The binder covers a largely helical surface of a VRR-NUC domain-containing protein from an unclassified Bradyrhizobium, where aromatic and aliphatic side chains lie among arginines and lysines. The binder is a 90-residue minibinder with four helices.

Target sequence: MTAARQLHLFKSRRQRGQAPPPPSEFASQAFLVSVVRRWLDPHWRFCHVANGEARSPSAARRCRRLGVVAGWPDLQFAGPDKQMAFLEMKRRGGRLSDAQAAMRDHLEGCGFAYLCTDDVNQAIAWLKQHGILRGGFTVQ

Starting binder sequence: DEMEALILAYKFFMKLMEEAGGGPDDIPELAAKAVRRAAEELGLSKEELRELAEMMFEFLKEIEEMSGFPDDFEDFTPEDLYEMAMEELQ

Modelled complex:
């Protein structure tokens, strides 16, 4: 049985469509994370900070009490020699909120690398430029 | 280049998802189309296409786990995606 034929059988069993579609902003960030996981330089570590996730009012209050801060960038990277880099992925045409812009100014003022972009290509090129991703070619 | 191929496949996949109206039912089929189109555009060998399919599968698994997609992915493998991409235009 070919893979296409086998997958067709799976689709007929599972065509209920109960799962919600992924939000488009998750797709671009999930793709970026998949690239980072495959090509991250071994001297770097990264973390997604889920500050912008939708929450009930009570959950949002709890997160703030536990130290979630408005405006913190989506991704942070830590590397050798006290290096940190911060990356904010935006939807097409999206702009920084006031909290995000204030945080950007603070992080850049500390000397950390910062990028806000709606373009996955730019994000990847920027990460390569800073030595955070291994291999490939430089887009510059 | 592996990274370039993956970026191109992602772009085709997102375009196909938008054209299809965003439903989850066709995701493996749309991903296979995206992989095939990227492979054709870049002139990938069969081995390079297999590597691209594996990388694209890892991405699909990430969005499946985050989005609560149907558990169809339990039986779906990177080899299935490769074979679908090889057969997509045949």
């Amino acid at each position: 049985m070919t893979a296409a034929r086998q997958l067709h059988l799976f689709k007929s069993r599972r065509q209920r469509g109960q799962a919600p579609p992924p939000p488009s902003e998750f797709a671009s960030q999930a793709f970026l994370v998949s690239v980072v996981r495959r090509w991250l330089d071994p001297h770097w570590r990264f973390c997604h900070v889920a500050n912008g996730e939708a929450r009930s009012p009570s959950a949002a209050r709890r997160c703030r009490r536990l130290g979630v801060v408005a405006g913190w960038p989506d991704l942070q990277f830590a590397g050798p020699d006290k290096q940190m880099a911060f990356l904010e992925m935006k939807r097409r045409g999206g702009r920084l909120s006031d909290a995000q812009a204030a945080m950007r100014d603070h992080l850049e003022g500390c000397g950390f690398a910062y990028l806000c972009t709606d373009d996955v290509n730019q994000a990847i090129a920027w990460l390569k430029q800073h030595g955070i991703l291994r291999g490939g070619f430089t887009v510059q | 280049d592996e990274m370039e191929a993956l970026i191109l496949a992602y772009k085709f996949f997102m375009k196909l998802m938008e054209e299809a109206g965003g439903g989850p039912d066709d995701i493996p089929e749309l991903a296979a189309k995206a992989v095939r189109r990227a492979a054709e555009e870049l002139g990938l060998s069969k081995e390079e296409l297999r590597e691209l399919a594996e990388m694209m599968f890892e991405f699909l698994k990430e969005i499946e786990e985050m989005s609560g997609f149907p558990d169809d992915f339990e039986d779906f493998t990177p080899e299935d995606l490769y074979e679908m991409a090889m057969e997509e235009l045949q």

All structures and binding effects described here are computed predictions, and none is measured. A script chooses the edits, and each candidate is built from and compared with the best design so far, called the template. Edits always refer to the binder.

In the starting design, helix 1 lays M3, L6, I7, Y10 and M14 across a patch formed by target A27, F31, W39, V120, I124 and K128. From helix 3, M55 meets target R38 and W39, F59 meets target A30 and F31, and M66 meets target F26, while E58 and E62 form salt bridges with target R38 and R37, respectively. Binder P28, F76 and M84 gather around target L7, and binder D72 pairs with target R14.

If M3W and F69K are applied to the starting design, predicted binding drops sharply. M3 in helix 1 originally rests against target W39 and K128, whereas loop residue F69 has no stable contact. The candidate cannot be placed reliably on the target, so its contacts are unknown. A rigid indole may be too large for a site that accepts flexible methionine, although F69K could also contribute.

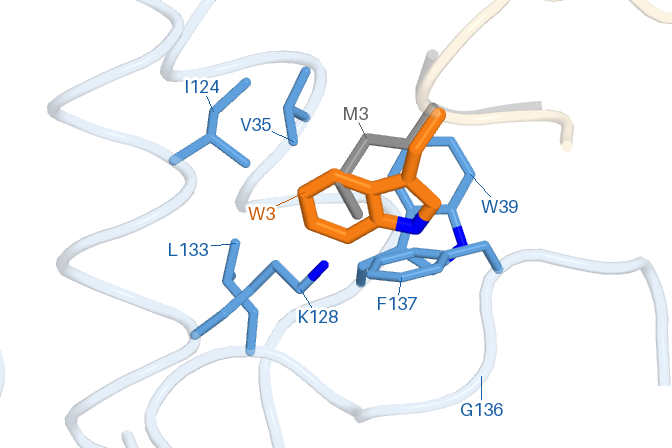
Binder edit M3W, with the old side chain in gray, the new one in orange and target residues, including W39, I124 and K128, in blue. Throughout, dashed lines are the polar contacts of just the one model drawn; some don't hold up in repeat predictions, and the text doesn't count them.

The predicted outcome for E2F, L6M and D71E, relative to the template, is a loss. In helix 1, L6 lies against both target F31 and W39, but M6 keeps only F31 as the binder shifts. Binder position 2 merely grazes target W39 with either side chain, and loop position 71 stays unengaged. Branched leucine may fill the space between the aromatic rings better than methionine does.

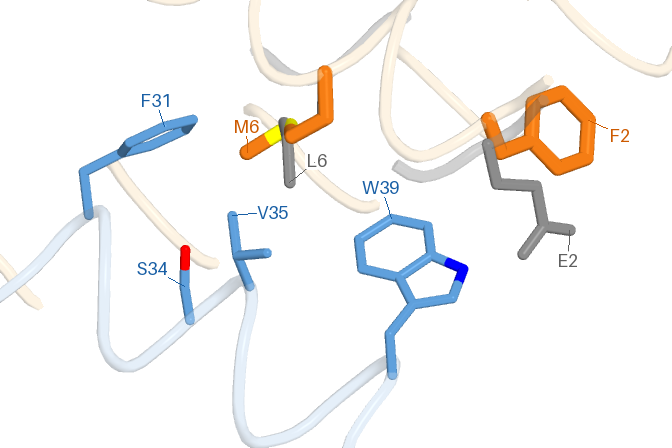
Binder edits L6M and E2F near target F31 and W39, with the old binder superposed on the new pose.

Given L6K and Y10R, the candidate is expected to fall far short of the template in binding. Both edits put positive charge on the helix 1 face that covers target F31. Binder Y10 also contacts target V120 and hydrogen-bonds to the backbone of target S28. No dependable arrangement emerges afterward, plausibly because burying charged groups against this nonpolar patch is costly.

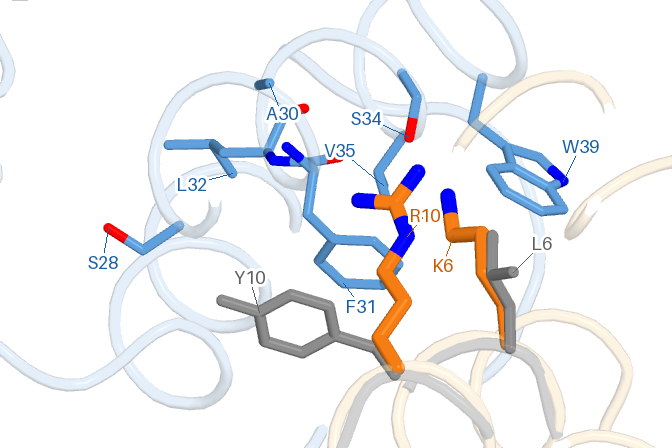
Binder edits Y10R and L6K near target S28, F31 and W39, with the candidate superposed on the earlier pose.

If M3W, G22L and M84F are introduced, computed binding falls steeply. In the template, M3 contacts target W39 and K128, M84 in helix 4 contacts target L7, and loop residue G22 has no regular partner. The candidate's placement is uncertain. A second large loss with M3W adds to the suspicion that tryptophan fits poorly, without isolating it.

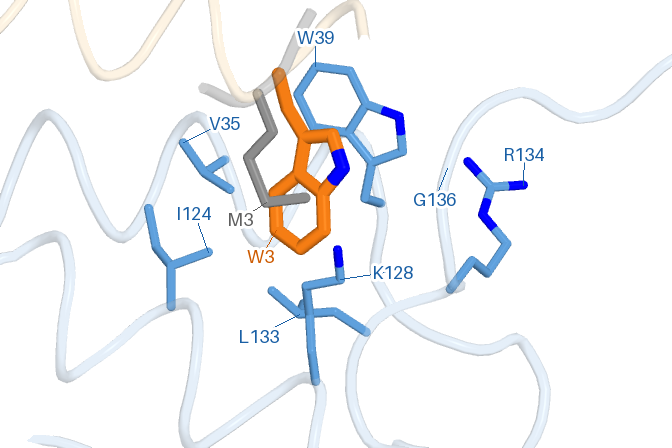
Binder edit M3W among target V35, W39, I124, K128 and L133.

For K11R and E87P, the predicted outcome against the template is a wash. Arginine keeps lysine's charge in helix 1 and its marginal contact with target N121. In helix 4, proline gives up a faint contact between E87 and target A4. The binder shifts, but neither position appears to carry much of the interface.

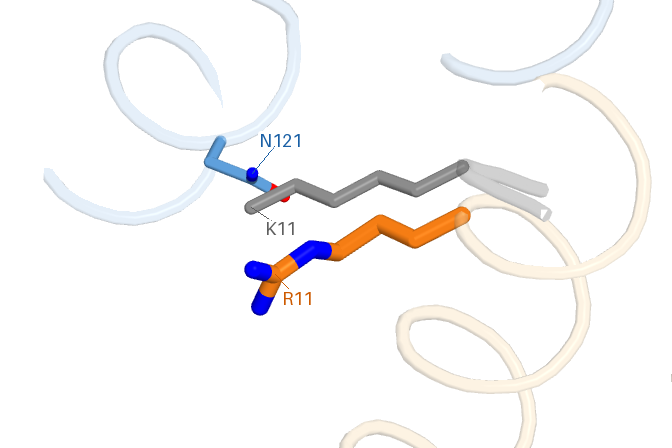
Binder edit K11R beside target N121.

With P24L, P28I and M55Q, the candidate is expected to bind less well than the template. In helix 2, position 24 loses a light touch on target A19 and position 28 leaves target L7. In helix 3, Q55 retains target R38 but loses W39, perhaps because an amide is a poorer partner for the indole than methionine. As the pose changes, binder F59 reaches target A27 and binder M66 reaches target P23, but the salt bridge from binder E58 to target R38 breaks.

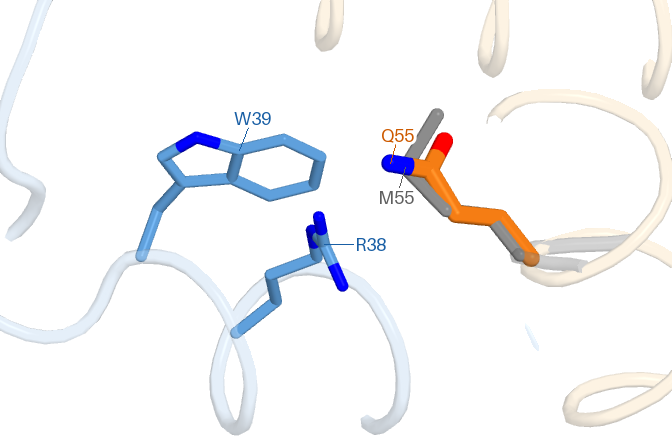
Binder edit M55Q near target R38 and W39, with the old binder superposed on the new pose.

If S67V, F69A and D80N are applied, predicted binding stays about flat. In a shifted pose, V67 in helix 3 settles against target P22 and F26, where serine had no lasting contact. Binder position 69 remains free, and position 80 loses slight contacts with target A3 and Q6. The added nonpolar contact brings no net benefit in this combination, and the starting design remains the template.

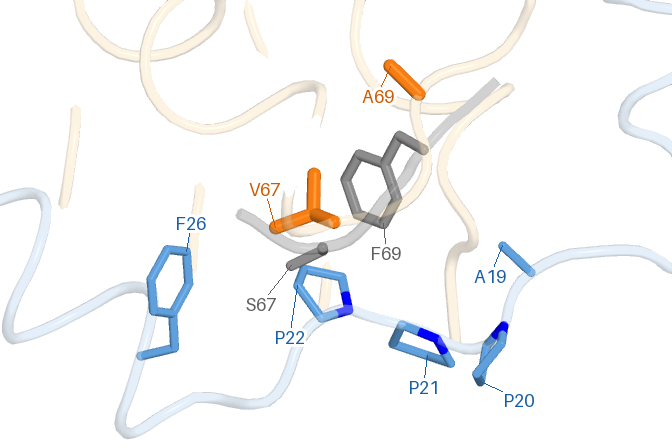
Binder edits S67V and F69A near target P20, P21, P22 and F26.

The modelled outcome for G22N and S67M, compared with the template, is a gain. Loop residue N22 brushes target A19, whereas glycine had no partner, and position 67 makes no persistent contact before or after. The binder repositions, but these sparse contacts do not explain the improvement. Both edits are carried forward into the new template.

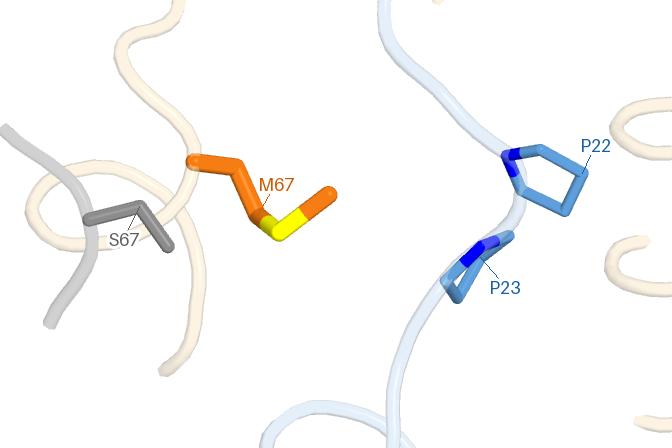
Binder edit S67M near target P22 and P23.

Given D72E and F76M, the candidate is expected to bind far more weakly than this template. Of these loop residues, D72 now only grazes target R13 and F76 has no consistent contact, and neither replacement engages the target. The larger changes occur in helix 3 as the pose moves: F59 loses target A30, and M66 trades target F26 for A30. The damage may therefore be indirect, through the seating of that helix.

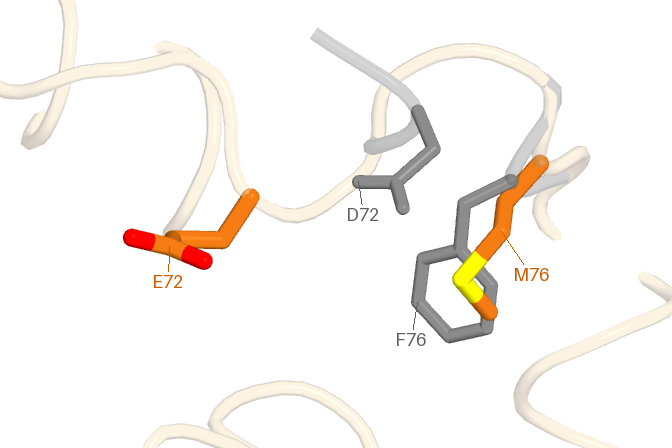
Binder edits D72E and F76M, with the old binder superposed on the new pose and no target residue close enough to draw.

If M55I and I63L are made in helix 3, predicted binding goes down markedly. I55 preserves methionine's contacts with target R38 and W39, while L63 loses isoleucine's slight contacts with target F26 and A30. The binder shifts, bringing its M66 onto target A30. These changes hardly account for so large a loss, although a shorter, β-branched side chain at position 55 may fit the same partners less well.

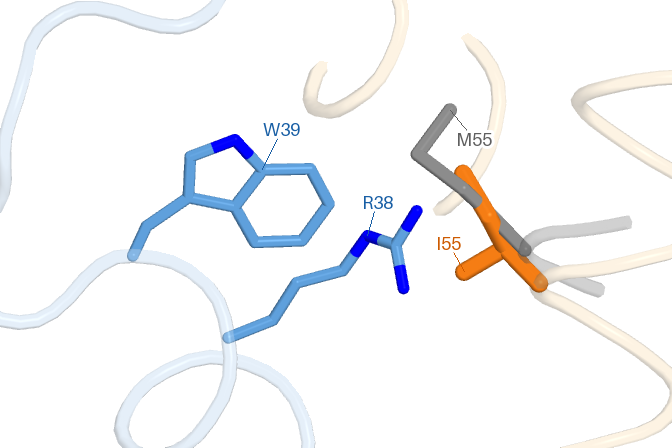
Binder edit M55I beside target R38 and W39.

The computed outcome for M3F and K11Y, set against the template, is a large loss. Beforehand, M3 rests on target W39 and K11 skims target N121; afterward, the complex has no trustworthy geometry. Every candidate with an aromatic residue at binder position 3 has fared badly, which suggests limited room for a ring, though each carries other edits too.

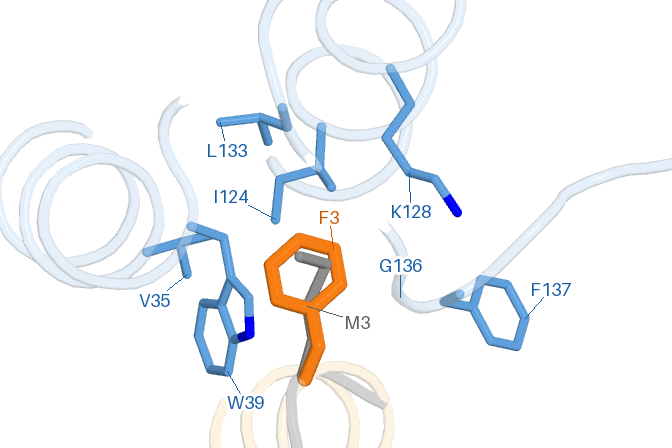
Binder edit M3F near target V35, W39 and K128, with the candidate superposed on the earlier pose.

Given I63L, F69Q and D71E, the candidate is expected to surpass the template in binding by a wide margin. Where I63 only skirted target F26 and A30, L63 nestles against both and against target P23. In the loop, two previously unengaged positions reach the target: Q69 lightly touches P20, and E71 lies along R13 and forms a salt bridge with it. The new pose also brings binder I27, F59 and E62 onto target P23, A27 and A30, respectively.

Leucine's shape may suit this nonpolar patch, and glutamate's extra methylene may help it reach the arginine. However, I63L and D71E each appeared in an earlier losing candidate without making these contacts, so any benefit seems to depend on the surrounding sequence and pose. All three edits enter the template.

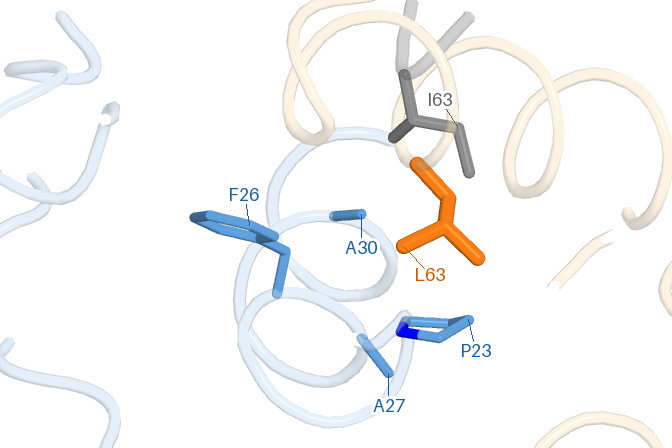
Binder edit I63L among target P23, F26, A27 and A30.

If L6A, I27T and M55I are applied to the updated template, modelled binding declines severely. All three alter nonpolar contacts: L6 with target F31 and W39, I27 in helix 2 with target P23, and M55 with target R38 and W39. The candidate has no well-defined placement. Reduced hydrophobic coverage from small alanine and polar threonine is a plausible cause, and M55I again accompanies a large loss.

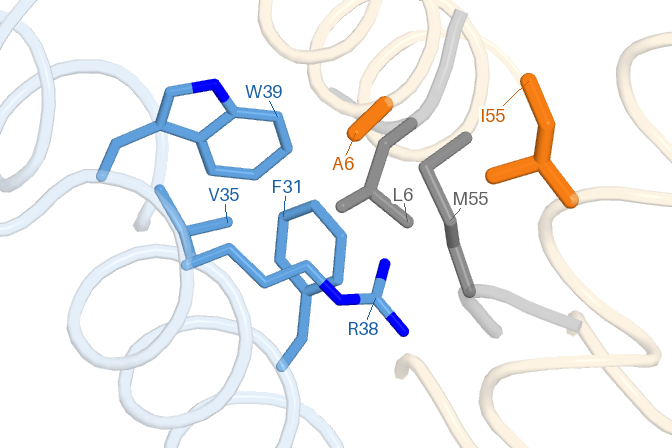
Binder edits L6A and M55I near target F31, V35, R38 and W39.

For K11Q, E29P and D72E, the predicted result is essentially a tie with the template. Q11 grazes target N121 as lysine did, position 29 in helix 2 stays unengaged, and E72 gives up faint contacts with target L9 and R13. Elsewhere, binder M14 gains target S24 and binder F76 loses target L7. Since D72E is tolerated here, its earlier loss may reflect F76M or the different template.

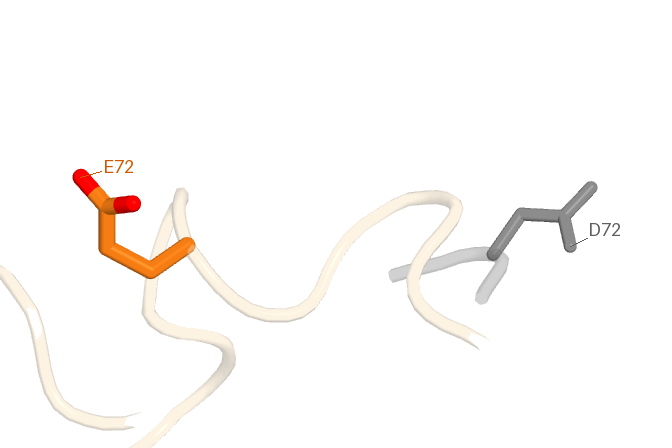
Binder edit D72E, with the old binder superposed on the new pose and no target residue near enough to show.

With M55I and F59A, the candidate is expected to trail the template badly in binding. In the template, F59 spans target A27, A30 and F31, one helical turn from where M55 meets target R38 and W39. The new contacts cannot be assigned with confidence. Removing the phenyl ring probably leaves a gap over the small target alanines, but that effect cannot be separated from M55I.

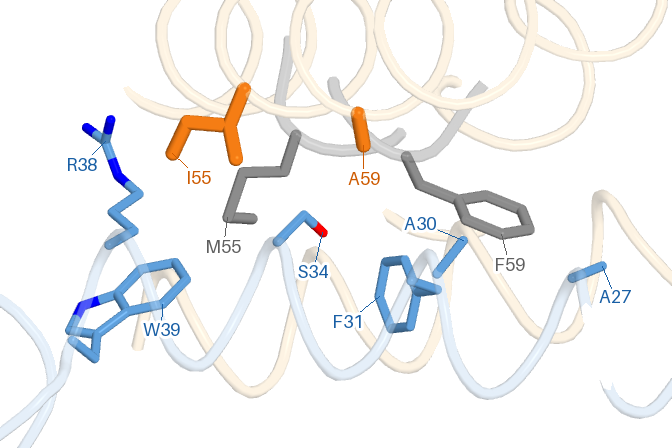
Binder edits F59A and M55I near target A27, A30, F31, R38 and W39.

If E71P, F73Y and D75L are placed in the loop, predicted binding holds roughly level. P71 exchanges the salt bridge to target R13 for contact with target F10 and R14. Y73 meets target F10 and L75 meets target L9, F10 and R13, where their predecessors only brushed target L9 and Q6, respectively. In helix 2, P24 and D25 gain backbone hydrogen bonds to target R14 and K11, and E29 reaches target L7. Meanwhile, binder E62 loses target S34 and binder E64 loses target F10. Gains and losses appear to balance, and the template is retained.

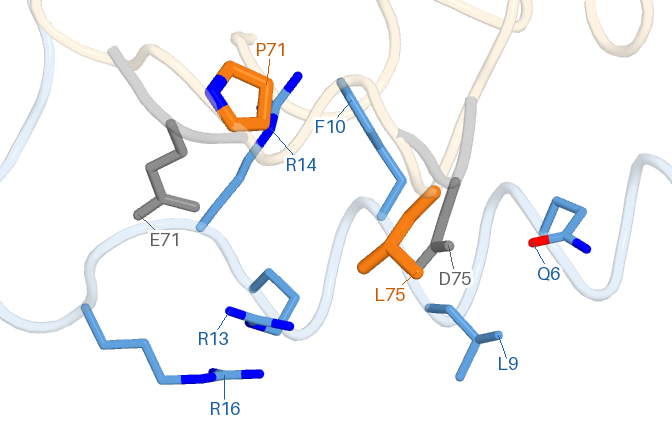
Binder edits D75L and E71P near target L9, F10, R13 and R14.

The computed outcome for E40K and D72E, relative to the template, is neither gain nor loss. Position 40 in helix 2 has no settled target contact with either charge, and E72 again sheds aspartate's marginal contacts with target L9 and R13. Both positions seem peripheral in this template.

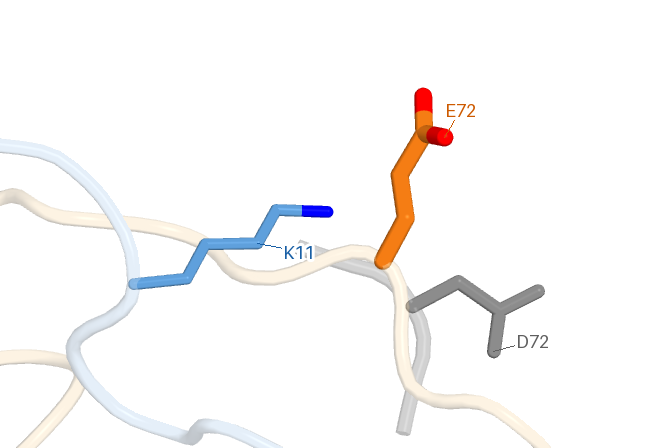
Binder edit D72E and target K11, with the old binder superposed on the new pose.

Given I7V and E83P, the candidate is expected to fall well below the template in binding. V7 still meets target F31 and I124, and position 83 has no stable contact in either form. The binder nevertheless moves: M3 gains target V35 and L133, while Y10 loses target A27 and both M17 and I27 lose target P23. The smaller valine may reseat helix 1, or proline may distort helix 4, and the candidate does not distinguish these explanations for the large loss.

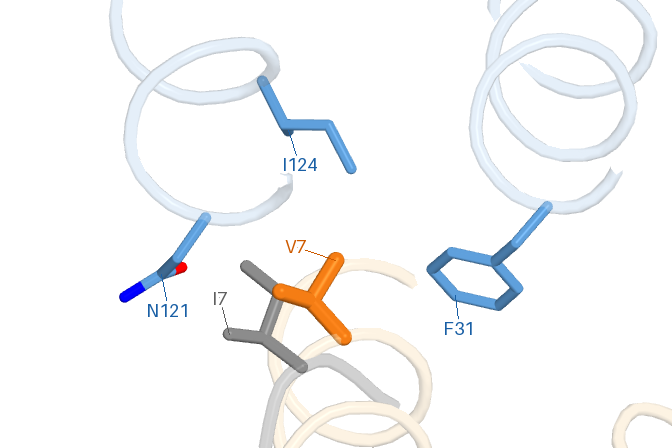
Binder edit I7V near target F31, N121 and I124.

If F73D, F76V and D80W are applied, predicted binding is about unchanged. Loop residue V76 keeps phenylalanine's contact with target L7, suggesting that a smaller nonpolar group can serve there. The other contacts remain tenuous, moving from target L9 to Q6 and H8 for position 73, and from target A3 to A4 for position 80. The pose shifts and binder E62 loses its close fit against target S34 and R37. These edits are not kept.

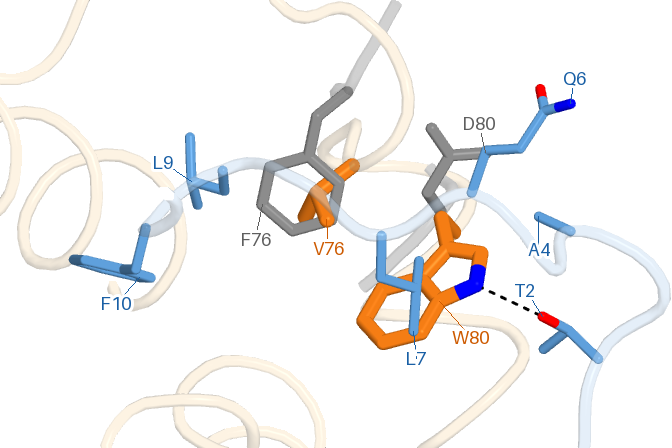
Binder edits F76V and D80W near target A4, Q6, L7 and L9.

The best design overall combines G22N and S67M with I63L, F69Q and D71E, and is predicted to bind far better than the starting design, with a confidently modelled interface.

Final binder sequence: DEMEALILAYKFFMKLMEEAGNGPDDIPELAAKAVRRAAEELGLSKEELRELAEMMFEFLKELEEMMGQPEDFEDFTPEDLYEMAMEELQ

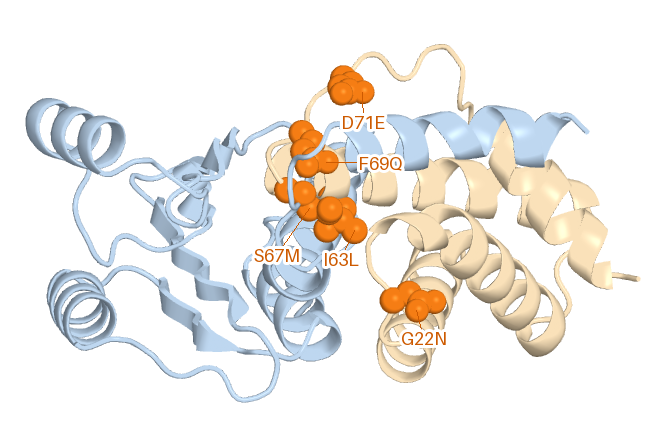
The final complex, with the target in pale blue, the binder in pale orange and side chains that differ from the start as orange spheres.

Against this target, the predictions favor a continuous nonpolar face built from helices 1 and 3. Around target F31 and W39, that means flexible methionines at binder positions 3 and 55, full-sized aliphatic side chains at 6 and 7, and aromatic rings at 10 and 59, with Y10 also hydrogen-bonding to the backbone of target S28. The favored design extends this face over the patch at target P23 and F26 through binder M17, I27, L63, M66 and M67. Along the edges, glutamates at binder positions 58, 62 and 71 pair with target R38, R37 and R13, although a loop with more nonpolar contact does about as well without the R13 salt bridge.

The predictions disfavor candidates with aromatic rings at binder position 3, positive charge at 6 and 10, methionine at 6, smaller side chains at 6, 7 or 59, or isoleucine or glutamine at 55. These preferences are inferred from combined edits. Peripheral positions such as 40, 80 and 87 accept the changes tried, but edits away from the interface are best treated cautiously when they might unseat helices 1 and 3 from the target's nonpolar surface.